# Tuning an antibody Fv against a DUF1499 domain-containing protein

Target, a DUF1499 domain-containing protein from Actinomycetes: MGASYEETMIVPIAAADVGQRAFEVLRHLQGAAGSIATTQPGVLSASFRATWRKWGEKVIVHIDQASDGTVVRIRSACAFPFQVFDWGVNRGNVQRIRAGLESPRRTEVR

Starting Fv, with heavy chain (HC) and light chain (LC) each numbered sequentially: VH: QVQLVQSGAEVKKPGASVKVSCKASGYNLKDNFIHWVRQAPGQGLEWMGRIFMGQNHTKYAPRLQDRVTMTRDTSTSTVYMELSSLRSEDTAVYYCARRNLVRHEWYWGQGTTVTVSS VL: DVVMTQSPLSLPVTLGQPASISCKSSQSLLNSQGNTFLHWFQQRPGQSPRRLIYKASNRDSGVPDRFSGSGSGTDFTLKISRVEAEDVGVYYCMQSLQYPYTFGQGTRLEIK

Structure prediction before any mutation:
């Protein structure tokens, strides 16, 4: 992997709900040609900005259920292995995903 | 080494309300949950609810949800638990506990005794 | 609510001997990711509770290695390999899989 950026965050809701939200956020941000895959339980993988002329970025979101909420690790890396400069793209990807996960949601009653 | 310091003991009459504070000195609570757990004399532990400090997100035990309110003041790293319409069965020691999910931390305050009597 | 049932409720133990506390939940505490949301707490006389074990078997920081947790699904055990005088107190299991979080009734450990 080329240049990359990663952040960890806490979301105070259940991992299943976080997973649904993360999928929607990734879908919104990646564009029409991208794909989202669950590589294993709690791990989402998405390709950003890949085109026939560019390799784009790979984004991986790890979603880990804890007792009170969910720990989310967000990593974005240039898909081209020799790309050492990312012009802030990976940080931008992670920050936009973080913002999408931090958006207010109505508390569900159970 | 982070200490949670709770407000002092309270004596209340039935029907009143009590507000207990829990302060973490010199510590940013953003990624932390504060839980409230109470213990009646000679009894076990009862979870009352929790608040997430990063966002104002709460969950309350259903038995208490119509009487309990948890609030936070992020500028002072303080959480408040208010229990209204007090009954004699609310006599207990009230604990706050700090949980950080990334560091797997769970530390308790010293407890606050609330006595409800006529 | 998930009901947590401990046994025994009173446990007199001779110093240096092993102790074992059982906790049973009314439903599985295993989530879809393979994590078990069962925790053990100790409350020494006159003190606040302290977590000993999280996620069934992980010892908390500063907890002596004579304490161990085991079990899965609905049946869990806390073991003390050699009881010391400082182990006197009440032990609680707690589930955190779903709200409200619930505790067992407590097991009072005493030196006989």
């Amino acid at each position: 992997m080329g240049a990359s950026y990663e952040e960890t965050m806490i979301v105070p809701i259940a991992a299943a709900d976080v997973g649904q939200r993360a999928f929607e956020v990734l879908r919104h941000l990646q564009g029409a040609a991208g794909s989202i895959a669950t590589t294993q339980p709690g791990v989402l993988s998405a390709s950003f900005r890949a085109t026939w002329r560019k390799w784009g970025e790979k984004v991986i979101v790890h979603i880990d259920q804890a007792s009170d909420g969910t720990v989310v690790r967000i990593r974005s890396a240039c898909a081209f292995p020799f790309q050492v400069f990312d012009w802030g793209v990976n940080r931008g990807n992670v920050q936009r995903i973080r913002a999408g996960l931090e958006s207010p949601r109505r508390t569900e009653v159970r | 080494q982070v200490q949670l310091v709770q407000s002092g003991a309270e004596v209340k009459k039935p029907g009143a309300s009590v507000k207990v504070s829990c302060k973490a000195s010199g510590y940013n609570l953003k990624d932390n949950f504060i839980h409230w757990v109470r213990q009646a004399p000679g009894q076990g532990l009862e979870w009352m609810g929790r608040i997430f400090m990063g966002q104002n997100h709460t969950k309350y035990a259903p038995r208490l949800q119509d009487r309990v309110t948890m609030t936070r003041d992020t500028s002072t790293s303080t959480v408040y638990m208010e229990l209204s319409s007090l009954r004699s069965e609310d006599t207990a020691v009230y604990y706050c506990a700090r949980r950080n999910l990334v560091r797997h931390e769970w530390y308790w305050g010293q407890g606050t005794t609330v006595t409800v009597s006529s | 609510d998930v009901v947590m049932t401990q046994s025994p409720l009173s446990l007199p133990v001779t110093l240096g001997q092993p102790a074992s506390i059982s906790c049973k939940s009314s439903q599985s505490l295993l989530n879809s990711q393979g994590n078990t949301f069962l925790h053990w707490f100790q409350q020494r006389p006159g003190q606040s509770p302290r977590r000993l074990i999280y996620k069934a078997s992980n010892r908390d920081s500063g907890v002596p290695d004579r304490f161990s947790g085991s079990g899965s699904g609905t049946d869990f055990t806390l073991k003390i390999s050699r009881v010391e005088a400082e182990d006197v107190g009440v032990y609680y299991c707690m589930q955190s899989l779903q709200y409200p979080y619930t505790f067992g009734q407590g097991t009072r450990l005493e030196i006989k």

Every structure and outcome here comes from computation rather than from a binding experiment.

## Trial 1: HC D to I at position 31

This swap yields a binder predicted to grip the target less firmly than the starting design, which remains the running best. HC D31 rests against target I10, but the variant cannot be placed reliably on the target. A hydrophobic neighbour is apparently not reason enough to replace this acid with a greasy side chain.

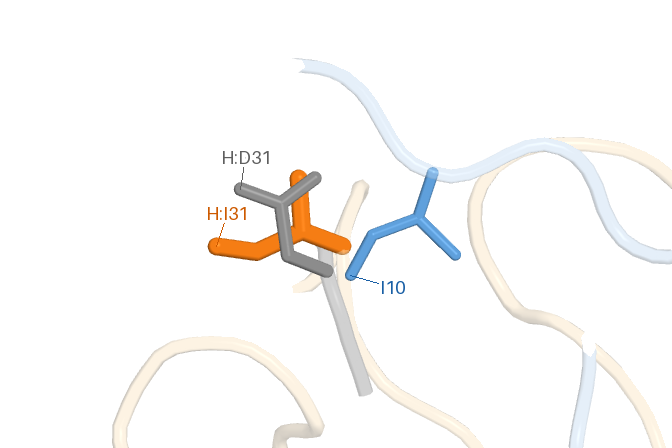
HC D to I at position 31 beside target I10, with the old side chain gray, the new one orange and the target blue. Each close-up shows one of several predicted models, with close polar atoms joined by dashes; only those that persist from model to model count as bonds in the text.

## Trial 2: HC F to W at position 52 and H to F at position 57

With both swaps made, the predicted grip loosens. HC F52 lies against target I10 and P12, and HC H57 also meets that proline. The variant has no dependable bound structure. Larger rings may fit poorly here, but their separate effects are unknown.

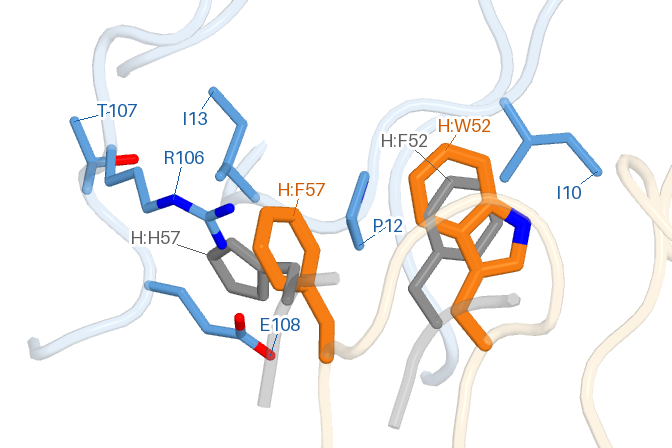
HC F to W at position 52 and H to F at position 57, near target I10, P12, I13 and E108.

## Trial 3: HC R to N at position 99

This variant is expected to bind more avidly than the running best and replaces it. HC R99 hydrogen-bonds to target S67 and forms a salt bridge with target D68, whereas asparagine hydrogen-bonds to both. HC L101 also loses contact with target D68 and G69. A compact amide may suit this loop better than a long cation, even at the cost of a charge pair.

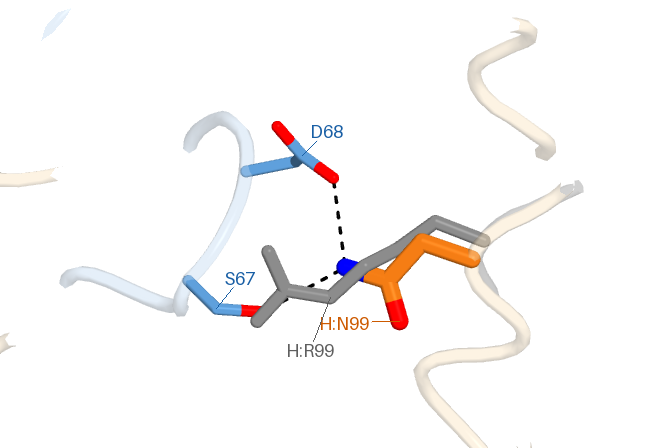
HC R to N at position 99, with target S67 and D68.

## Trial 4: HC D to I at position 31 and LC Q to H at position 33

Benchmarked against the running best, this pair ranks lower for predicted binding. LC Q33 hydrogen-bonds to the backbone of target I63 and Q65, and HC D31 touches target I10. The variant's placement is too uncertain to show new contacts. Since the isoleucine already fares worse alone, the histidine cannot be singled out.

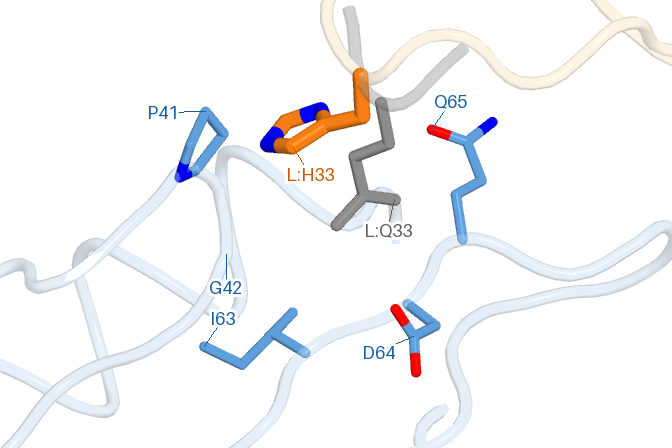
LC Q to H at position 33, near target I63, D64 and Q65.

## Trial 5: LC S to R at position 96

The swap gives a binder modelled to hold on about as firmly as the running best, so serine stays. LC S96 hydrogen-bonds to the backbone of target S67. Arginine both presses against and hydrogen-bonds to that serine and adds a salt bridge to target D68, which HC L101 now touches again. The cost of desolvating and ordering a long charged side chain may cancel those gains.

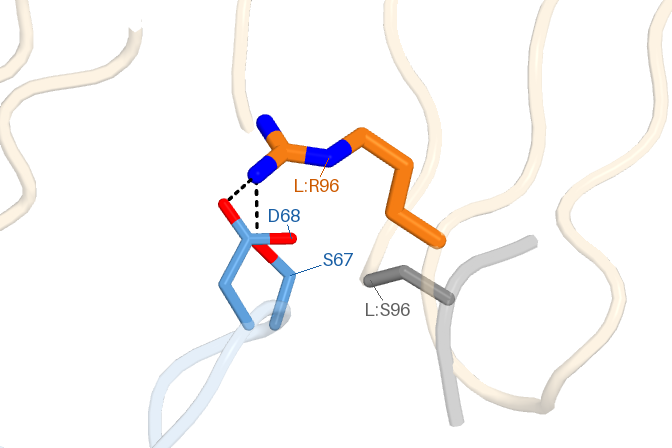
LC S to R at position 96, with target S67 and D68.

## Trial 6: HC Q to Y at position 55 and V to I at position 102

These swaps tighten the predicted grip, and both carry forward. Tyrosine keeps the glutamine's contact with target P12, reaches target P104 and hydrogen-bonds to target E108. HC V102 has no lasting partner, while the slightly longer isoleucine settles on target T8 and I10.

Elsewhere, salt bridges form from HC K30 to target E102 and from HC D31 to target R98, and LC Y99 hydrogen-bonds to the backbone of target D68. Better coverage of nonpolar surface plausibly helps, though neither swap can take the credit alone.

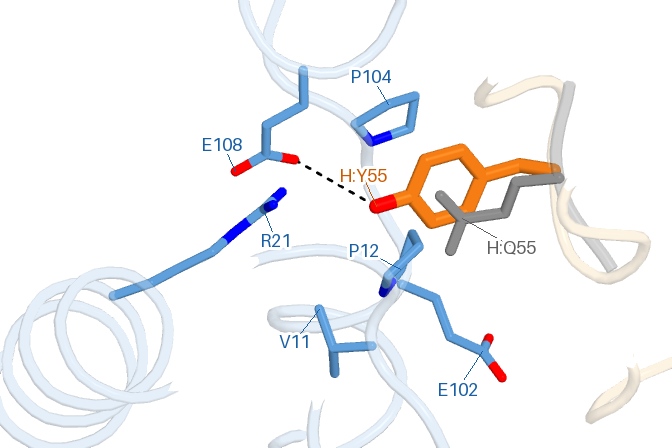
HC Q to Y at position 55, near target P12, P104 and E108.

## Trial 7: LC F to S at position 37

This variant is expected to bind less avidly than the running best and is dropped. The LC F37 ring lies across target A66 and S67, while serine makes no persistent contact. The small polar side chain probably leaves this stretch of loop unsupported.

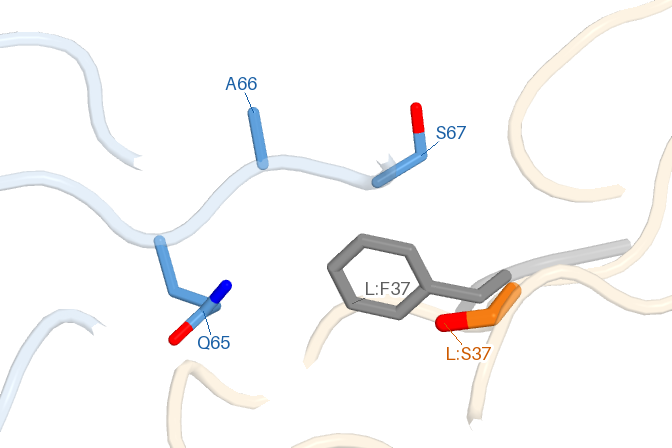
LC F to S at position 37, with target Q65, A66 and S67.

## Trial 8: HC D to E at position 31

Set against the running best, this variant ranks higher for predicted binding and takes over. HC D31 contacts target I10, hydrogen-bonds to its backbone and pairs with target R98. Glutamate, one methylene longer with the same charge, only grazes target I10. The contacts do not explain the improvement.

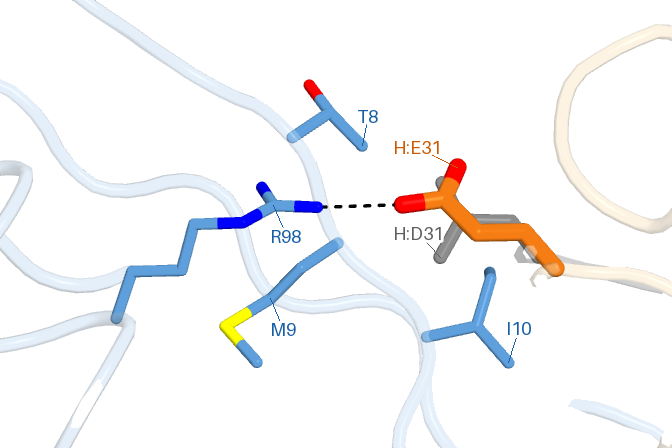
HC D to E at position 31, with target T8, M9, I10 and R98.

## Trial 9: HC N to L at position 32 and H to D at position 104

Together these yield a binder computed to grip less firmly than the running best, so neither is kept. Neither position engages the target consistently before or after, although HC L101 regains contact with target D68 and G69. The loss may be indirect, through the shape or charge of the binder's loops.

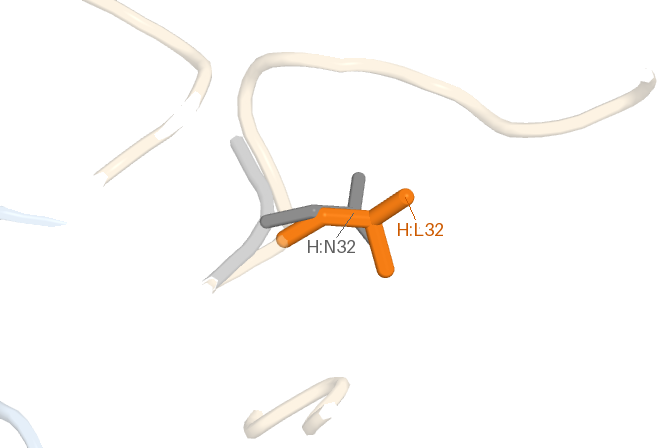
HC N to L at position 32, with no target residue close enough to draw.

## Trial 10: HC N to H at position 56 and LC F to W at position 37

After these swaps the predicted grip stays about as it was, and the running best stands. Histidine brushes target V109, where HC N56 has no regular partner. Tryptophan keeps the phenylalanine's contacts with target A66 and S67 but not Q65, and LC Y101 gains packing against target S67. Either aromatic ring seems able to support this loop, though the two swaps could be offsetting each other.

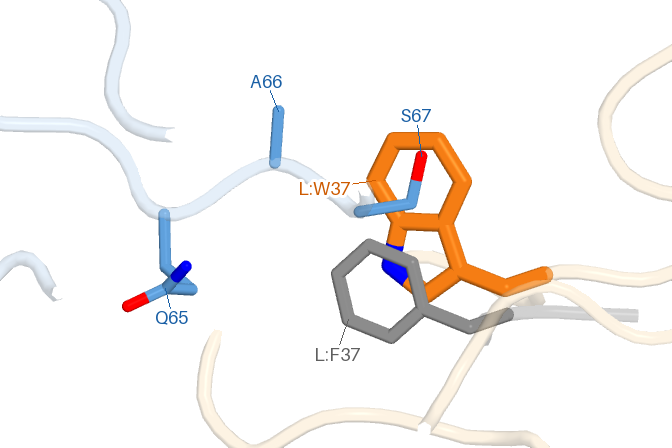
LC F to W at position 37, with target Q65, A66 and S67.

## Trial 11: HC L to G at position 101 and W to F at position 106

This variant is predicted to bind about as well as the running best and is not adopted. HC L101 sits against target I10 and A66, whereas glycine only skims those residues and target V71. Neither ring at HC position 106 holds a target contact.

HC I102 gains target M9 and V71, and HC F33 gains target G69, but HC R50 and LC Y99 lose hydrogen bonds to the backbone of target D68. Gains and losses may roughly balance.

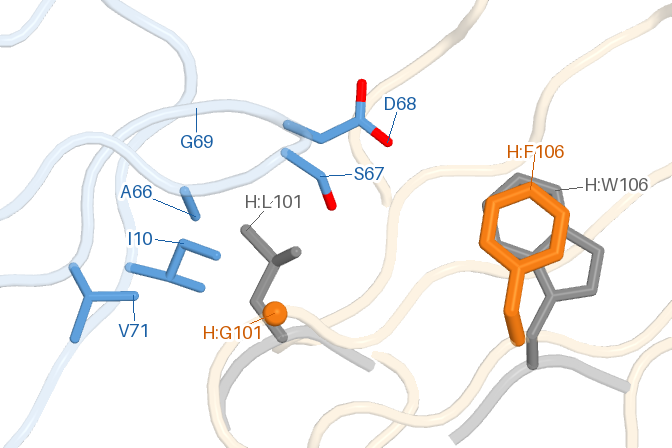
HC L to G at position 101 and W to F at position 106, with target I10, A66, D68 and V71.

## Trial 12: HC F to Y at position 33 and LC N to L at position 35

Compared with the running best, this pair ranks far lower for predicted binding. HC F33 nestles among target I10, P12 and D68, while LC N35 just reaches target Q65. No trustworthy complex emerges for the variant. An added hydroxyl might be hard to accommodate in that central spot, but the leucine could also be responsible.

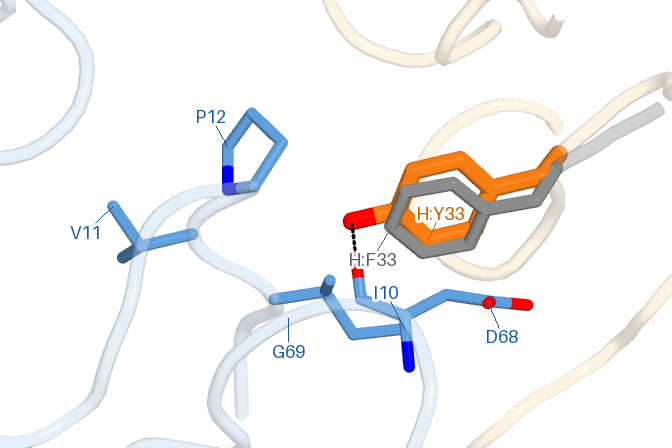
HC F to Y at position 33, near target I10, P12 and D68.

## Trial 13: HC H to F at position 57

Made alone, this swap yields a binder predicted to grip far less firmly than the running best. HC H57 lies against target P12 and I13, and phenylalanine keeps the proline but trades I13 for target E108. HC L101 picks up target D68, while hydrogen bonds to the target backbone disappear, from HC R50 to P12 and from LC Y99 to D68. The smaller, polar histidine ring may help preserve the geometry those bonds need.

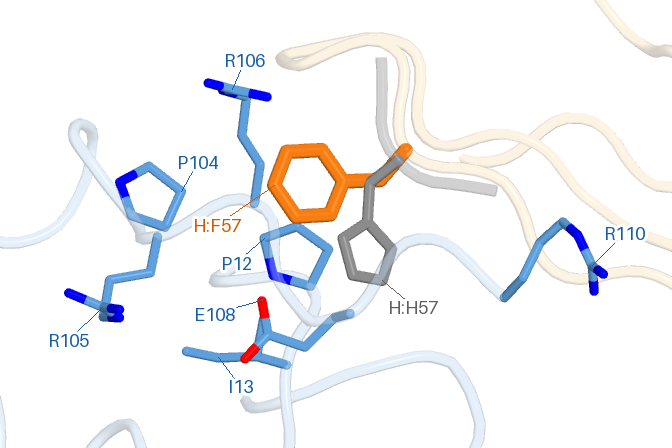
HC H to F at position 57, near target P12, I13 and E108.

## Trial 14: HC L to G at position 101 and LC Y to H at position 101

Altering both positions tightens the modelled grip, making this the running best. Glycine gives up the leucine's packing against target I10 and A66 for light contact with target I10 and V71. Histidine retains the tyrosine's hydrogen bond to target D68 but not the one to the backbone of target S67.

HC R50 exchanges its backbone hydrogen bond at target D68 for a salt bridge, while HC N99 and LC Y99 lose hydrogen bonds to that residue's side chain and backbone respectively. HC E31 settles onto target I10, and HC I102 reaches target M9. The same glycine brings no net gain in trial 11, which hints at a role for the histidine, but neither swap is tested alone.

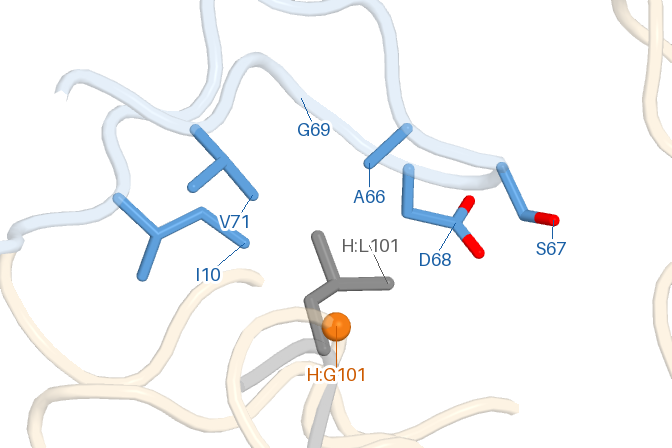
HC L to G at position 101, near target I10, A66, D68 and V71.

## Trial 15: HC G to T at position 101

The threonine variant is expected to bind less avidly than the running best, so glycine stays. Where glycine skims target I10 and V71, threonine presses on target A66 and D68. HC N99 gains hydrogen bonds to target S67 and D68, and HC H57 meets target E108. However, HC R50 loses its salt bridge to target D68, and HC I102 leaves target M9 and V71. In this background, a side chain here seems to disturb more than it adds.

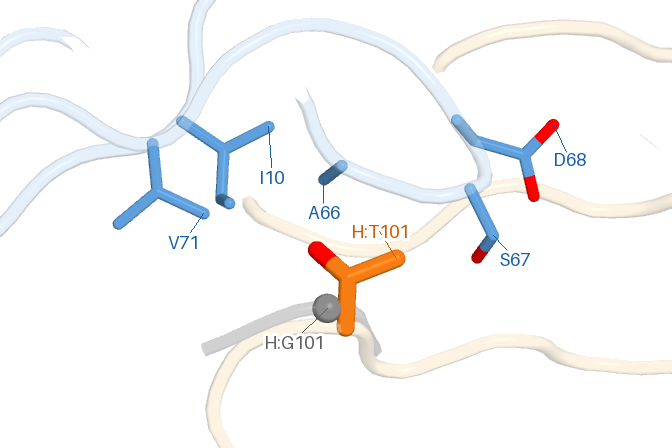
HC G to T at position 101, near target I10, A66, D68 and V71.

## Trial 16: HC F to P at position 52 and LC F to V at position 37

Benchmarked against the running best, this variant ranks far lower for computed binding. HC F52 covers target I10 and P12, but proline scarcely reaches the latter. Valine loses the hold of LC F37 on target Q65, A66 and S67.

HC Y55 also leaves target P104, and LC Q33 loses its bonds to the backbone of target I63 and Q65. New contacts, including a salt bridge from HC K30 to target E102, do not compensate. Removing both rings probably weakens separate patches at once, in unknown proportions.

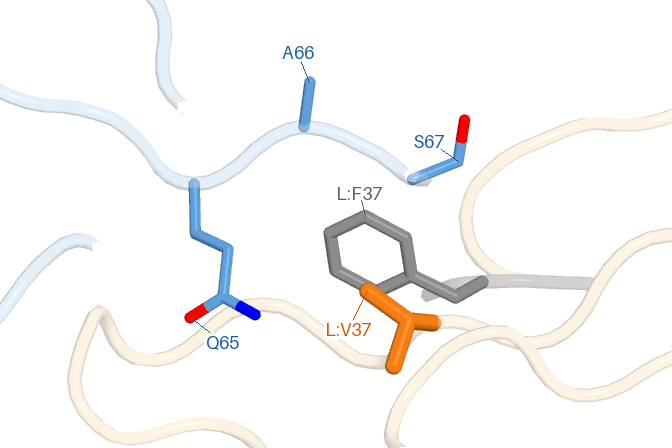
LC F to V at position 37, with target Q65, A66 and S67.

## The resulting design

The overall best ranks far above the start for predicted binding. Its HC carries D to E at position 31, Q to Y at position 55, R to N at position 99, L to G at position 101 and V to I at position 102. Its LC carries Y to H at position 101.

Final sequence: VH: QVQLVQSGAEVKKPGASVKVSCKASGYNLKENFIHWVRQAPGQGLEWMGRIFMGYNHTKYAPRLQDRVTMTRDTSTSTVYMELSSLRSEDTAVYYCARNNGIRHEWYWGQGTTVTVSS VL: DVVMTQSPLSLPVTLGQPASISCKSSQSLLNSQGNTFLHWFQQRPGQSPRRLIYKASNRDSGVPDRFSGSGSGTDFTLKISRVEAEDVGVYYCMQSLQYPHTFGQGTRLEIK

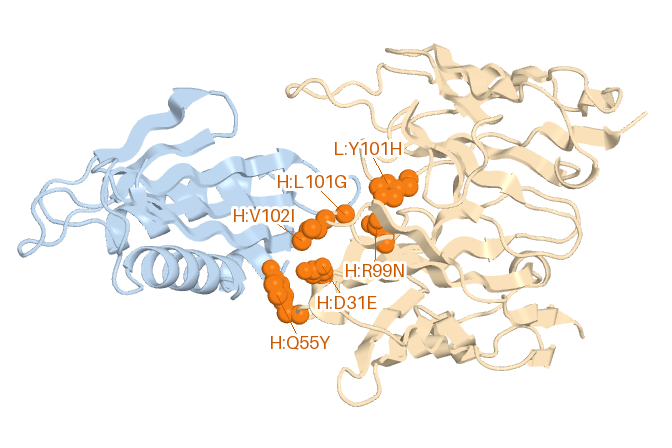
The whole final complex, with the target pale blue, the binder pale orange and side chains that differ from the start as orange spheres.

## What this target wants from a binder

Around target I10 and P12, the predictions favor aromatic and aliphatic cover: HC F33 and F52 over both residues, HC Y55 spanning target P12 and P104, and HC I102 against target T8, M9, I10 and V71. They prefer histidine to phenylalanine at HC position 57, and glutamate at HC position 31.

Along target I63 to D68, they favor polar partners backed by an aromatic ring at LC position 37. HC H35, HC R50, LC Y99 and LC H101 surround target D68, LC H39 and S96 hydrogen-bond to target S67, and LC N31 and Q33 hold the preceding strand. Nearby, they favor asparagine at HC position 99 and, alongside LC H101, glycine at HC position 101.

The predictions argue against isoleucine at HC position 31, serine at LC position 37 and threonine at HC position 101. HC F33 and F52 look safest left alone, although that evidence comes only from paired swaps. Extra salt bridges are not worth pursuing for their own sake, since predicted binding here can stay level when one is added and improve when one is lost.